Designing a nanobody against a dioxygenase ferredoxin

The target is the ferredoxin component of the naphthalene 1,2-dioxygenase and salicylate 5-hydroxylase systems of Pseudomonadota, a small electron carrier.

Target sequence: MSNNWIEIINIDDIPEDDVIGVNVSGQNIALYKVDGEVFATDNLCTHGHALLSDGFLEDGEIECPLHQGRFCVKSGKAMSEPLTEDIKTYATRTEGNQVFLAMS

The binder is a nanobody, with three binding loops, CDR1 to CDR3, on a supporting framework.

Starting design: QVQLQESGGGLVQPGGSLRLSCAASGSTSNFYYVGWYRQTPGNQRELVATIFEDDDTGYADSLKGRFTISRENAENTVYLQMNSLKPEDTAIYYCKYTLFGVNYRYKKYWGQGTQVTVSS

Backbone model:
Amino acid sequence: MSNNWIEIINIDDIPEDDVIGVNVSGQNIALYKVDGEVFATDNLCTHGHALLSDGFLEDGEIECPLHQGRFCVKSGKAMSEPLTEDIKTYATRTEGNQVFLAMS
Amino acid sequence: QVQLQESGGGLVQPGGSLRLSCAASGSTSNFYYVGWYRQTPGNQRELVATIFEDDDTGYADSLKGRFTISRENAENTVYLQMNSLKPEDTAIYYCKYTLFGVNYRYKKYWGQGTQVTVSS
Repeated sequence: MSNNWIEIINIDDIPEDDVIGVNVSGQNIALYKVDGEVFATDNLCTHGHALLSDGFLEDGEIECPLHQGRFCVKSGKAMSEPLTEDIKTYATRTEGNQVFLAMS
Repeated sequence: QVQLQESGGGLVQPGGSLRLSCAASGSTSNFYYVGWYRQTPGNQRELVATIFEDDDTGYADSLKGRFTISRENAENTVYLQMNSLKPEDTAIYYCKYTLFGVNYRYKKYWGQGTQVTVSS
């Protein structure tokens, strides 16, 4: 049990090796599924101007669709130009088929 | 419940200009952002320009200064001004609205597309 855990989505609604965008408590969040495990970051690219949920996930890195900057979805680290800032990550956990997101 | 109508496409000579419009009907007060995409046969749609609810804008690097996205709230319309058009800009242009939806999911609405042809 966690004070800030929010049940958000069934894991089967997140496509494998892909990304979706969700709005949780007014926050724009990207959810990724990599090898059956769910990761979460802010959805707005730190370079700005586009959503990561419109981008391309490959090998655990999400590529922004507008300027092709890549982040590691597990750590939020900026992996390529033009990015200059890491992106915030959020803890997730799955109980049964339900995905929970930690807000804080 | 949102419907989008693109217009403003057509045939234009290289170096010419076109202004695309994306008129929305229905409630878009909860929109988060609008993107213009383009697509050539056999290829995926390419995001070319974005505008957010706070009027922040973004552009693909390949467009460098030639395209401008804007909106007019009173007309419920988003525009793409395209200048200095080149044959490689030939494509079907689509607008997409992203709105806050239910069950935490964003709702996405696509227009039908408008053809832009740049030909000598």

Residues are numbered sequentially along each chain, not by an antibody scheme. The site on the target includes a strand running from I20 to N23, with I9 and N28 nearby, a loop stretch from H49 to L51, helical S53 and D54, and a loop from P65 to H67. Initially, the binder's CDR3 lies along the strand and reaches D54, CDR1 meets N28, L51 and D54, and CDR2 faces the two loops.

Every structure and outcome here comes from computational prediction, and no binding has been measured. Each candidate mutates the binder and is compared with the baseline, the best design up to that point.

1. The first candidate is Y33R+D56G+Y104F. In CDR1, Y33 rests against target L51 and hydrogen-bonds to D54. In CDR2, D56 grazes target H49, while in CDR3, Y104 contacts target I8, N23 and V24 and pairs backbones with N23. The candidate is predicted to bind far worse and is dropped. It has no reliable modelled placement, so the contacts cannot tell us which mutation is responsible.

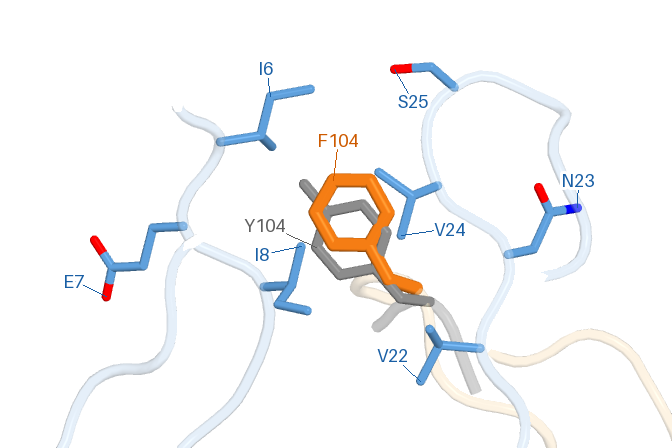
Y104F near target I8, N23 and V24, with the old side chain gray, the new one orange and target residues blue. Each close-up shows one of several predicted models, with close polar atoms joined by dashes; the text counts only contacts that most of the models share.

2. F52Y adds a hydroxyl to a CDR2 ring that sits among target L44, H49 and L51. This is a far poorer predicted binder, and F52 stays. Again the complex is too uncertain to read. One plausible inference is that this largely nonpolar patch has neither room nor a partner for the hydroxyl.

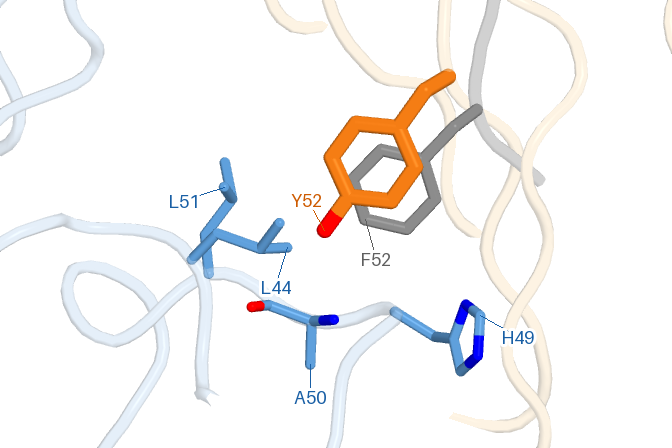
F52Y beside target L44, H49, A50 and L51.

3. T57N alters a CDR2 residue whose backbone hydrogen-bonds to target H49. The result is a better predicted binder and becomes the baseline. N57 makes the same bond, so the contacts do not explain the gain. Asparagine, which lacks threonine's branch next to the backbone, may suit the loop's shape better.

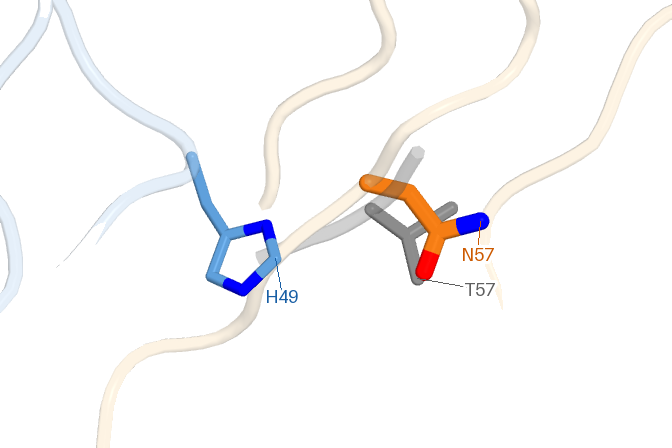
T57N next to target H49.

4. Next comes Y33I+Y59D+Y104T. Y33 touches target L51 and D54, the backbone of CDR2's Y59 bonds to target H67, and Y104 lies against target I8, N23 and V24. Predicted binding is far worse, so the baseline stands. I33 keeps only L51, T104 keeps only the backbone pairing with N23, and D59 leaves H67 for H49 and L66. Binder D56 and N57 lose their bonds to H49, and F52 loses L51. This rearrangement of CDR2 may be the cost, though no mutation is isolated.

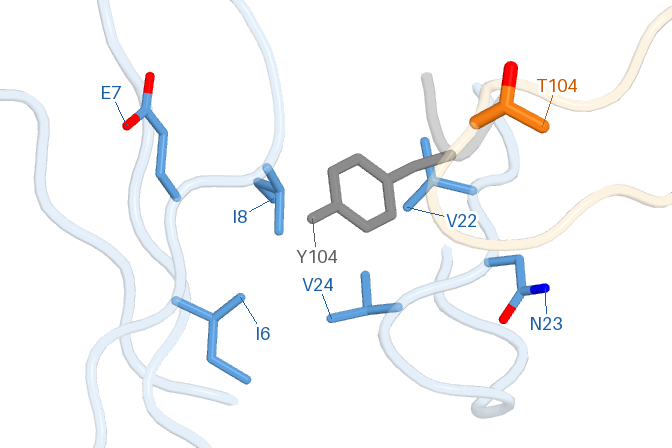
Y104T with target I8, V22, N23 and V24.

5. T50H+Y106W enlarges two side chains. T50 in CDR2 hydrogen-bonds to the backbone of target H49, and Y106 in CDR3 covers target G21 to N23 and bonds to N28. The pair is predicted to bind far worse and is discarded. No dependable binding arrangement emerges; crowding at either position is possible but unproven.

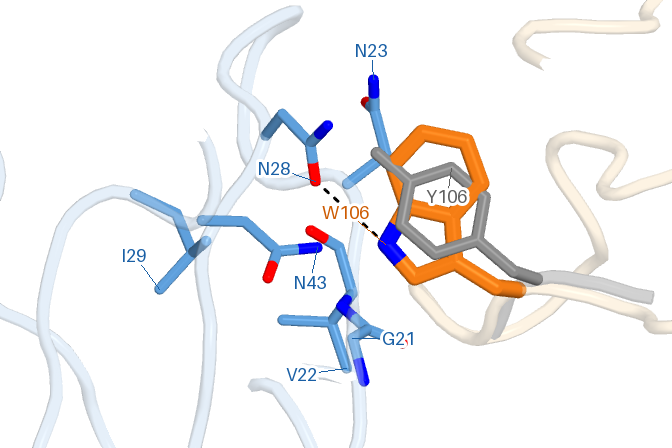
Y106W beside target G21, V22, N23 and N28.

6. F100W+Y106E changes two CDR3 rings: F100, which touches only target N23, and Y106, which spans target G21 to N23 and N28. This candidate is a far better predicted binder and takes over as baseline. W100 spreads across V22, N23 and N28, much of the tyrosine's former ground. E106 pairs backbones with G21 and makes further hydrogen bonds to that backbone and to target N43 and S53. Binder R105 gains target D13, while Y104 releases I8 and V24. CDR3 appears to settle more closely along the strand, but the two mutations must share the credit.

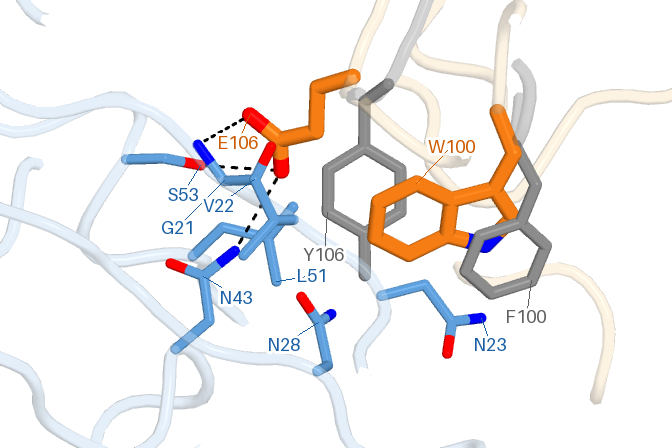
Y106E and F100W among target G21, V22, N23, N28, N43 and S53.

7. In Y33H+F52I+N57E, the mutated residues all face one loop. Y33 now leans on target A50 and L51, F52 contacts those plus L44 and H49, and the N57 backbone bonds to H49. The prediction is for worse binding, and nothing is kept. H33 retains L51 and bonds to the H49 backbone, but I52 reaches only H49 and E57 scarcely meets it. Binder D56 loses its bond to H49, and E106 its bond to N43. Isoleucine probably covers this patch less well than a flat ring, though the other mutations may contribute.

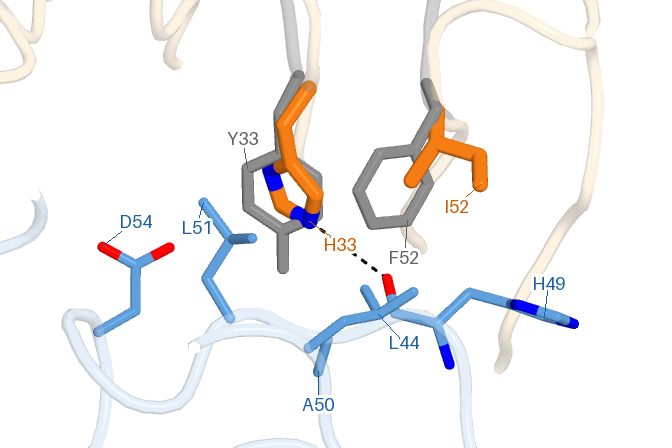
Y33H and F52I with target L44, H49, A50, L51 and D54.

8. R105L replaces a CDR3 arginine that touches target I9 and forms a salt bridge with D13. Predicted binding is essentially unchanged, so the baseline holds. L105 nestles against target I9, I20 and V22, suggesting that nonpolar contact can stand in for an exposed charge pair.

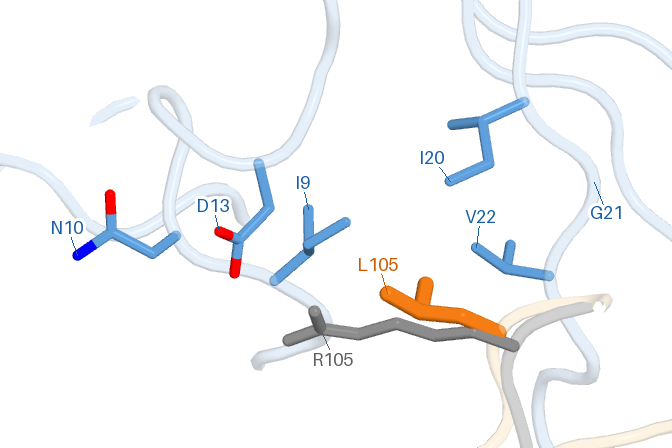
R105L near target I9, D13, I20 and V22.

9. Y104K mutates a residue that now meets only target N23, through close contact and backbone pairing. It is neither a better nor a poorer predicted binder and is not adopted. K104 preserves both interactions, although binder Y32 loses some contact with target N28. The backbone seems to do the work here, leaving the ring dispensable.

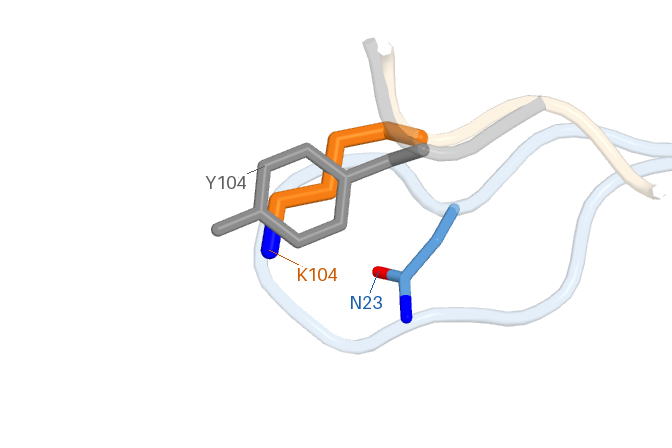
Y104K beside target N23.

10. Y32K+T98E+K108T changes three charges. Y32 in CDR1 bonds to target N28 and lies against L51. In CDR3, T98 has no lasting contact and K108 forms a salt bridge with target D54. The outcome is a far poorer predicted binder, which is set aside. K32 only brushes the target, T108 loses its hold, and E98 puts a negative charge near D54. Binder Y33 and Y37 gain hydrogen bonds to D54, but W100 loses V22 and R105 loses I9. Trading attraction for repulsion at D54 probably hurts, as may removing the Y32 ring.

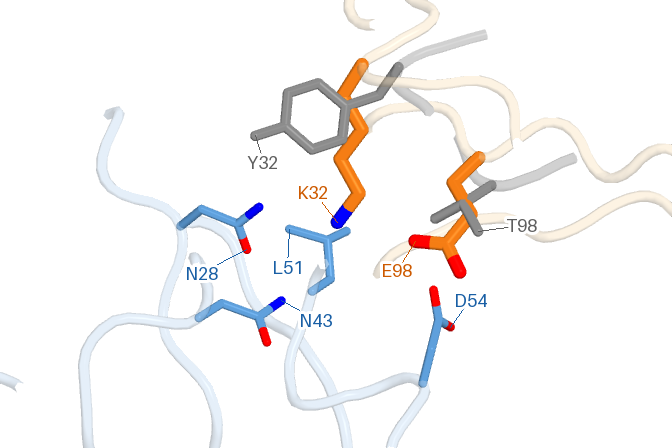
Y32K and T98E near target N28, N43, L51 and D54.

11. R105V returns to the arginine that contacts target I9 and D13. The candidate is predicted to bind about as well as the baseline, which stays. V105 touches only target V22, and binder Y32 lets go of N28. As with leucine, the salt bridge appears expendable.

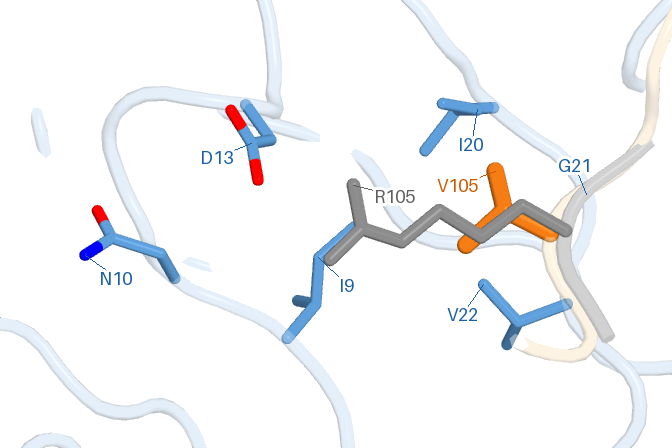
R105V with target I9, D13, I20 and V22.

12. Y32F+G58R removes the hydroxyl from Y32, which contacts target N28 and L51, and adds a side chain at CDR2's G58, which skims target H49 and L66. This design is predicted to bind worse and goes no further. F32 keeps only L51. R58 bonds to target H49 and the G48 backbone, and binder Y33 to the L51 backbone, but T50 and N57 lose their bonds to H49 and F52 loses A50. The arginine may be displacing a better set of contacts than it supplies.

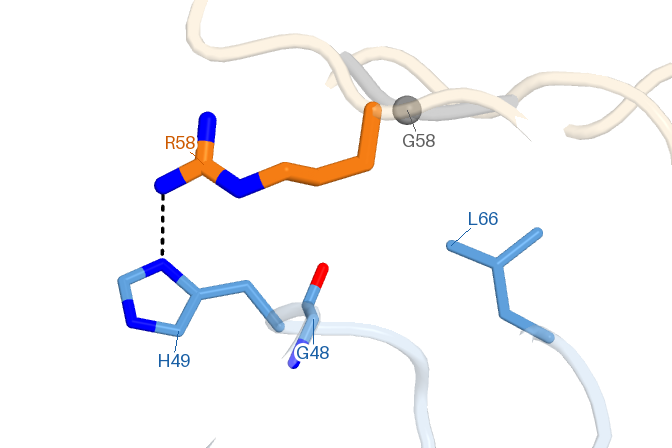
G58R beside target G48, H49 and L66.

13. Consider D56R+G58F+W100Y. D56 hydrogen-bonds to target H49, G58 lies just within reach of H49 and L66, and W100 covers target V22, N23 and N28. It is a far poorer predicted binder, leaving the baseline in place. Y100 keeps the tryptophan's contacts and adds a bond to N28. In CDR2, however, R56 hardly reaches H49, F58 presses against it, T50 loses its bond, and F52 loses A50 and L51. Bulk at position 58 is again a suspect, though never tested alone.

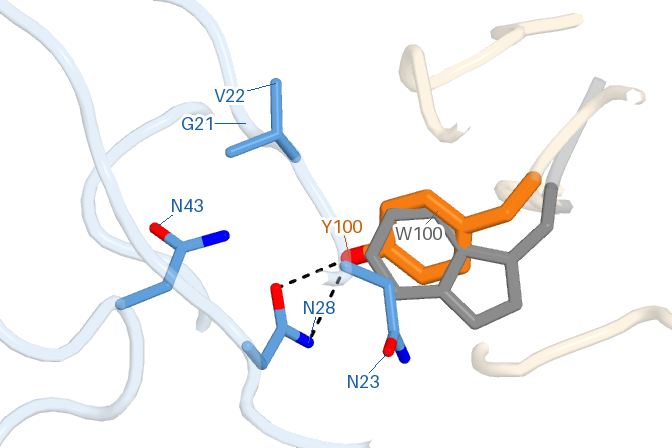
W100Y with target V22, N23 and N28.

14. Y33E+Y104G+R105V replaces three large side chains. Y33 contacts target A50 and L51, Y104 pairs with target N23, and R105 meets target I9 and D13. The combination is predicted to bind better and becomes the baseline. E33 keeps L51, despite bringing its charge near target D54. G104 preserves the backbone pairing, and V105 fits against I9 and I20. Binder T98 gains L51, and E106 gains I20 while losing N43. Smaller residues may let CDR3 sit closer. Since R105V alone changed little, the gain probably needs at least one of its partners.

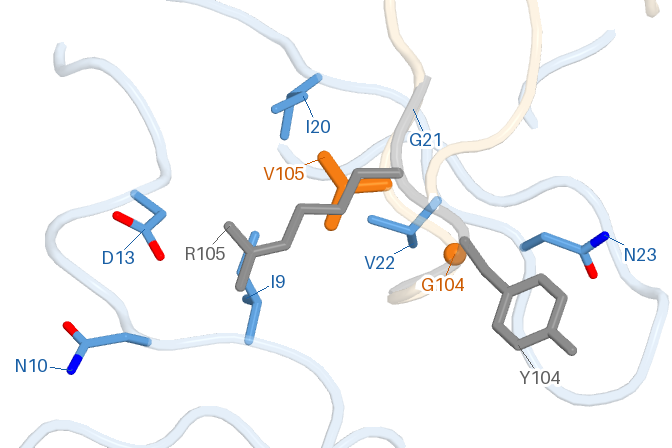
R105V and Y104G along target I9, I20, V22 and N23.

15. Y59A+E106H changes Y59, whose backbone bonds to target H67, and E106, which touches target I20 and bonds to G21 and S53. Binding is predicted to be far worse, and both mutations are rejected. A59 loses H67 and only grazes L66. H106 keeps the backbone pairing with G21 and reaches V22 and N28, but gives up S53 and the second bond to G21. Binder T98, W100 and V105 each lose a contact too. Histidine probably cannot reproduce the carboxylate's hydrogen bonds, and the missing Y59 ring may add to the loss.

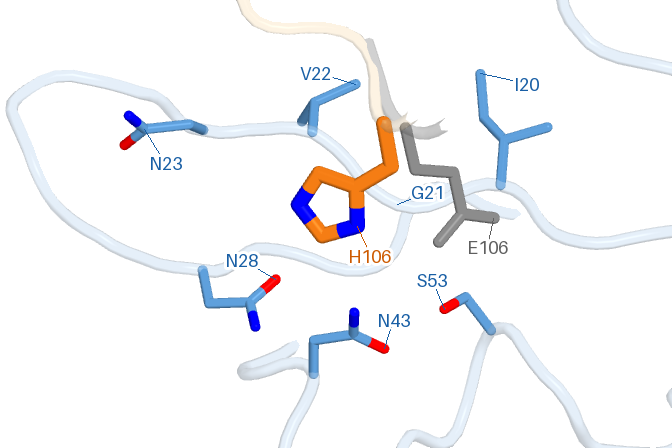
E106H among target I20, G21, V22, N28 and S53.

16. In D56K+N57S+W100T, D56 and N57 both start out bonded to target H49, and W100 lies across target V22, N23 and N28. The candidate is a comparable predicted binder, so the baseline is retained. K56 rests against H49, S57 and T100 make only glancing contacts, and binder Y32 loses its bond to N28. The contacts do not explain why these losses cost so little, but they suggest that the tryptophan is not essential in this background.

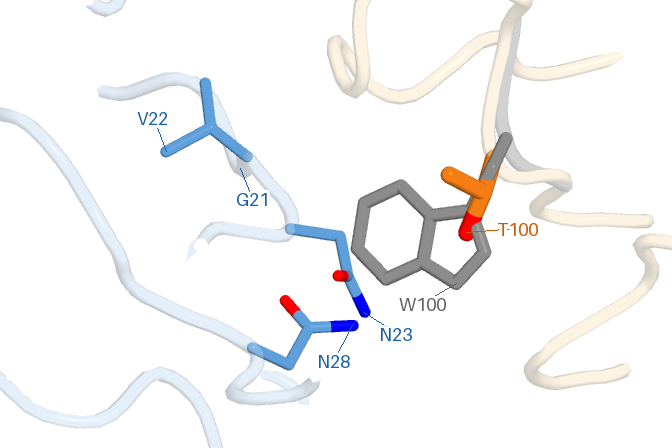
W100T near target G21, V22, N23 and N28.

The best design overall is candidate 14, which carries Y33E+T57N+F100W+Y104G+R105V+Y106E and is a far better predicted binder than the start, with a confidently modelled interface.

Final design: QVQLQESGGGLVQPGGSLRLSCAASGSTSNFYEVGWYRQTPGNQRELVATIFEDDDNGYADSLKGRFTISRENAENTVYLQMNSLKPEDTAIYYCKYTLWGVNGVEKKYWGQGTQVTVSS

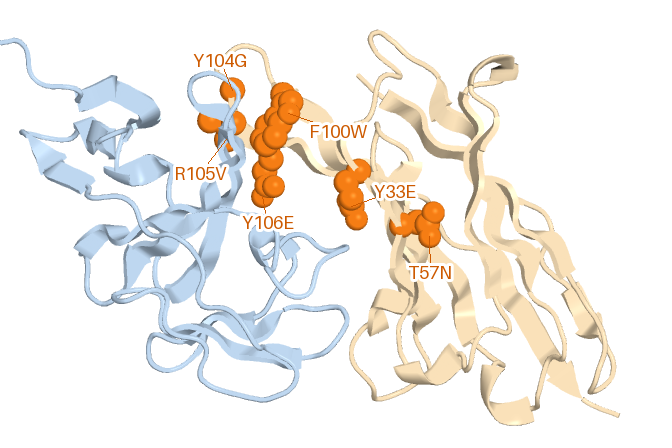
The final complex, with the target pale blue, the binder pale orange and side chains that differ from the start as orange spheres.

What does this target want? Along its strand, the predictions favor a CDR3 that pairs backbones with G21 and N23, with glutamate at binder position 106 reaching the G21 backbone and S53. Position 104 needs no ring, and 105 accepts either arginine or a nonpolar side chain near target I9. Tryptophan at 100 covers target V22, N23 and N28, but seems replaceable.

Around target H49 and L51, the predictions favor phenylalanine at binder position 52, where even an added hydroxyl is costly, and asparagine over threonine at 57. They also support keeping binder Y32, T50, G58 and Y59, although these were only changed in combinations. Framework L47, never mutated, supplies nonpolar contact with target P65 and L66.

At target D54, the favored design keeps salt bridges from binder K96 and K108, and with both present it tolerates E33 nearby. The changes to avoid, on these predictions, are adding acid at 98 while removing K108, putting bulk at 50 or 58, and otherwise loosening CDR2 from the target's H49 loop.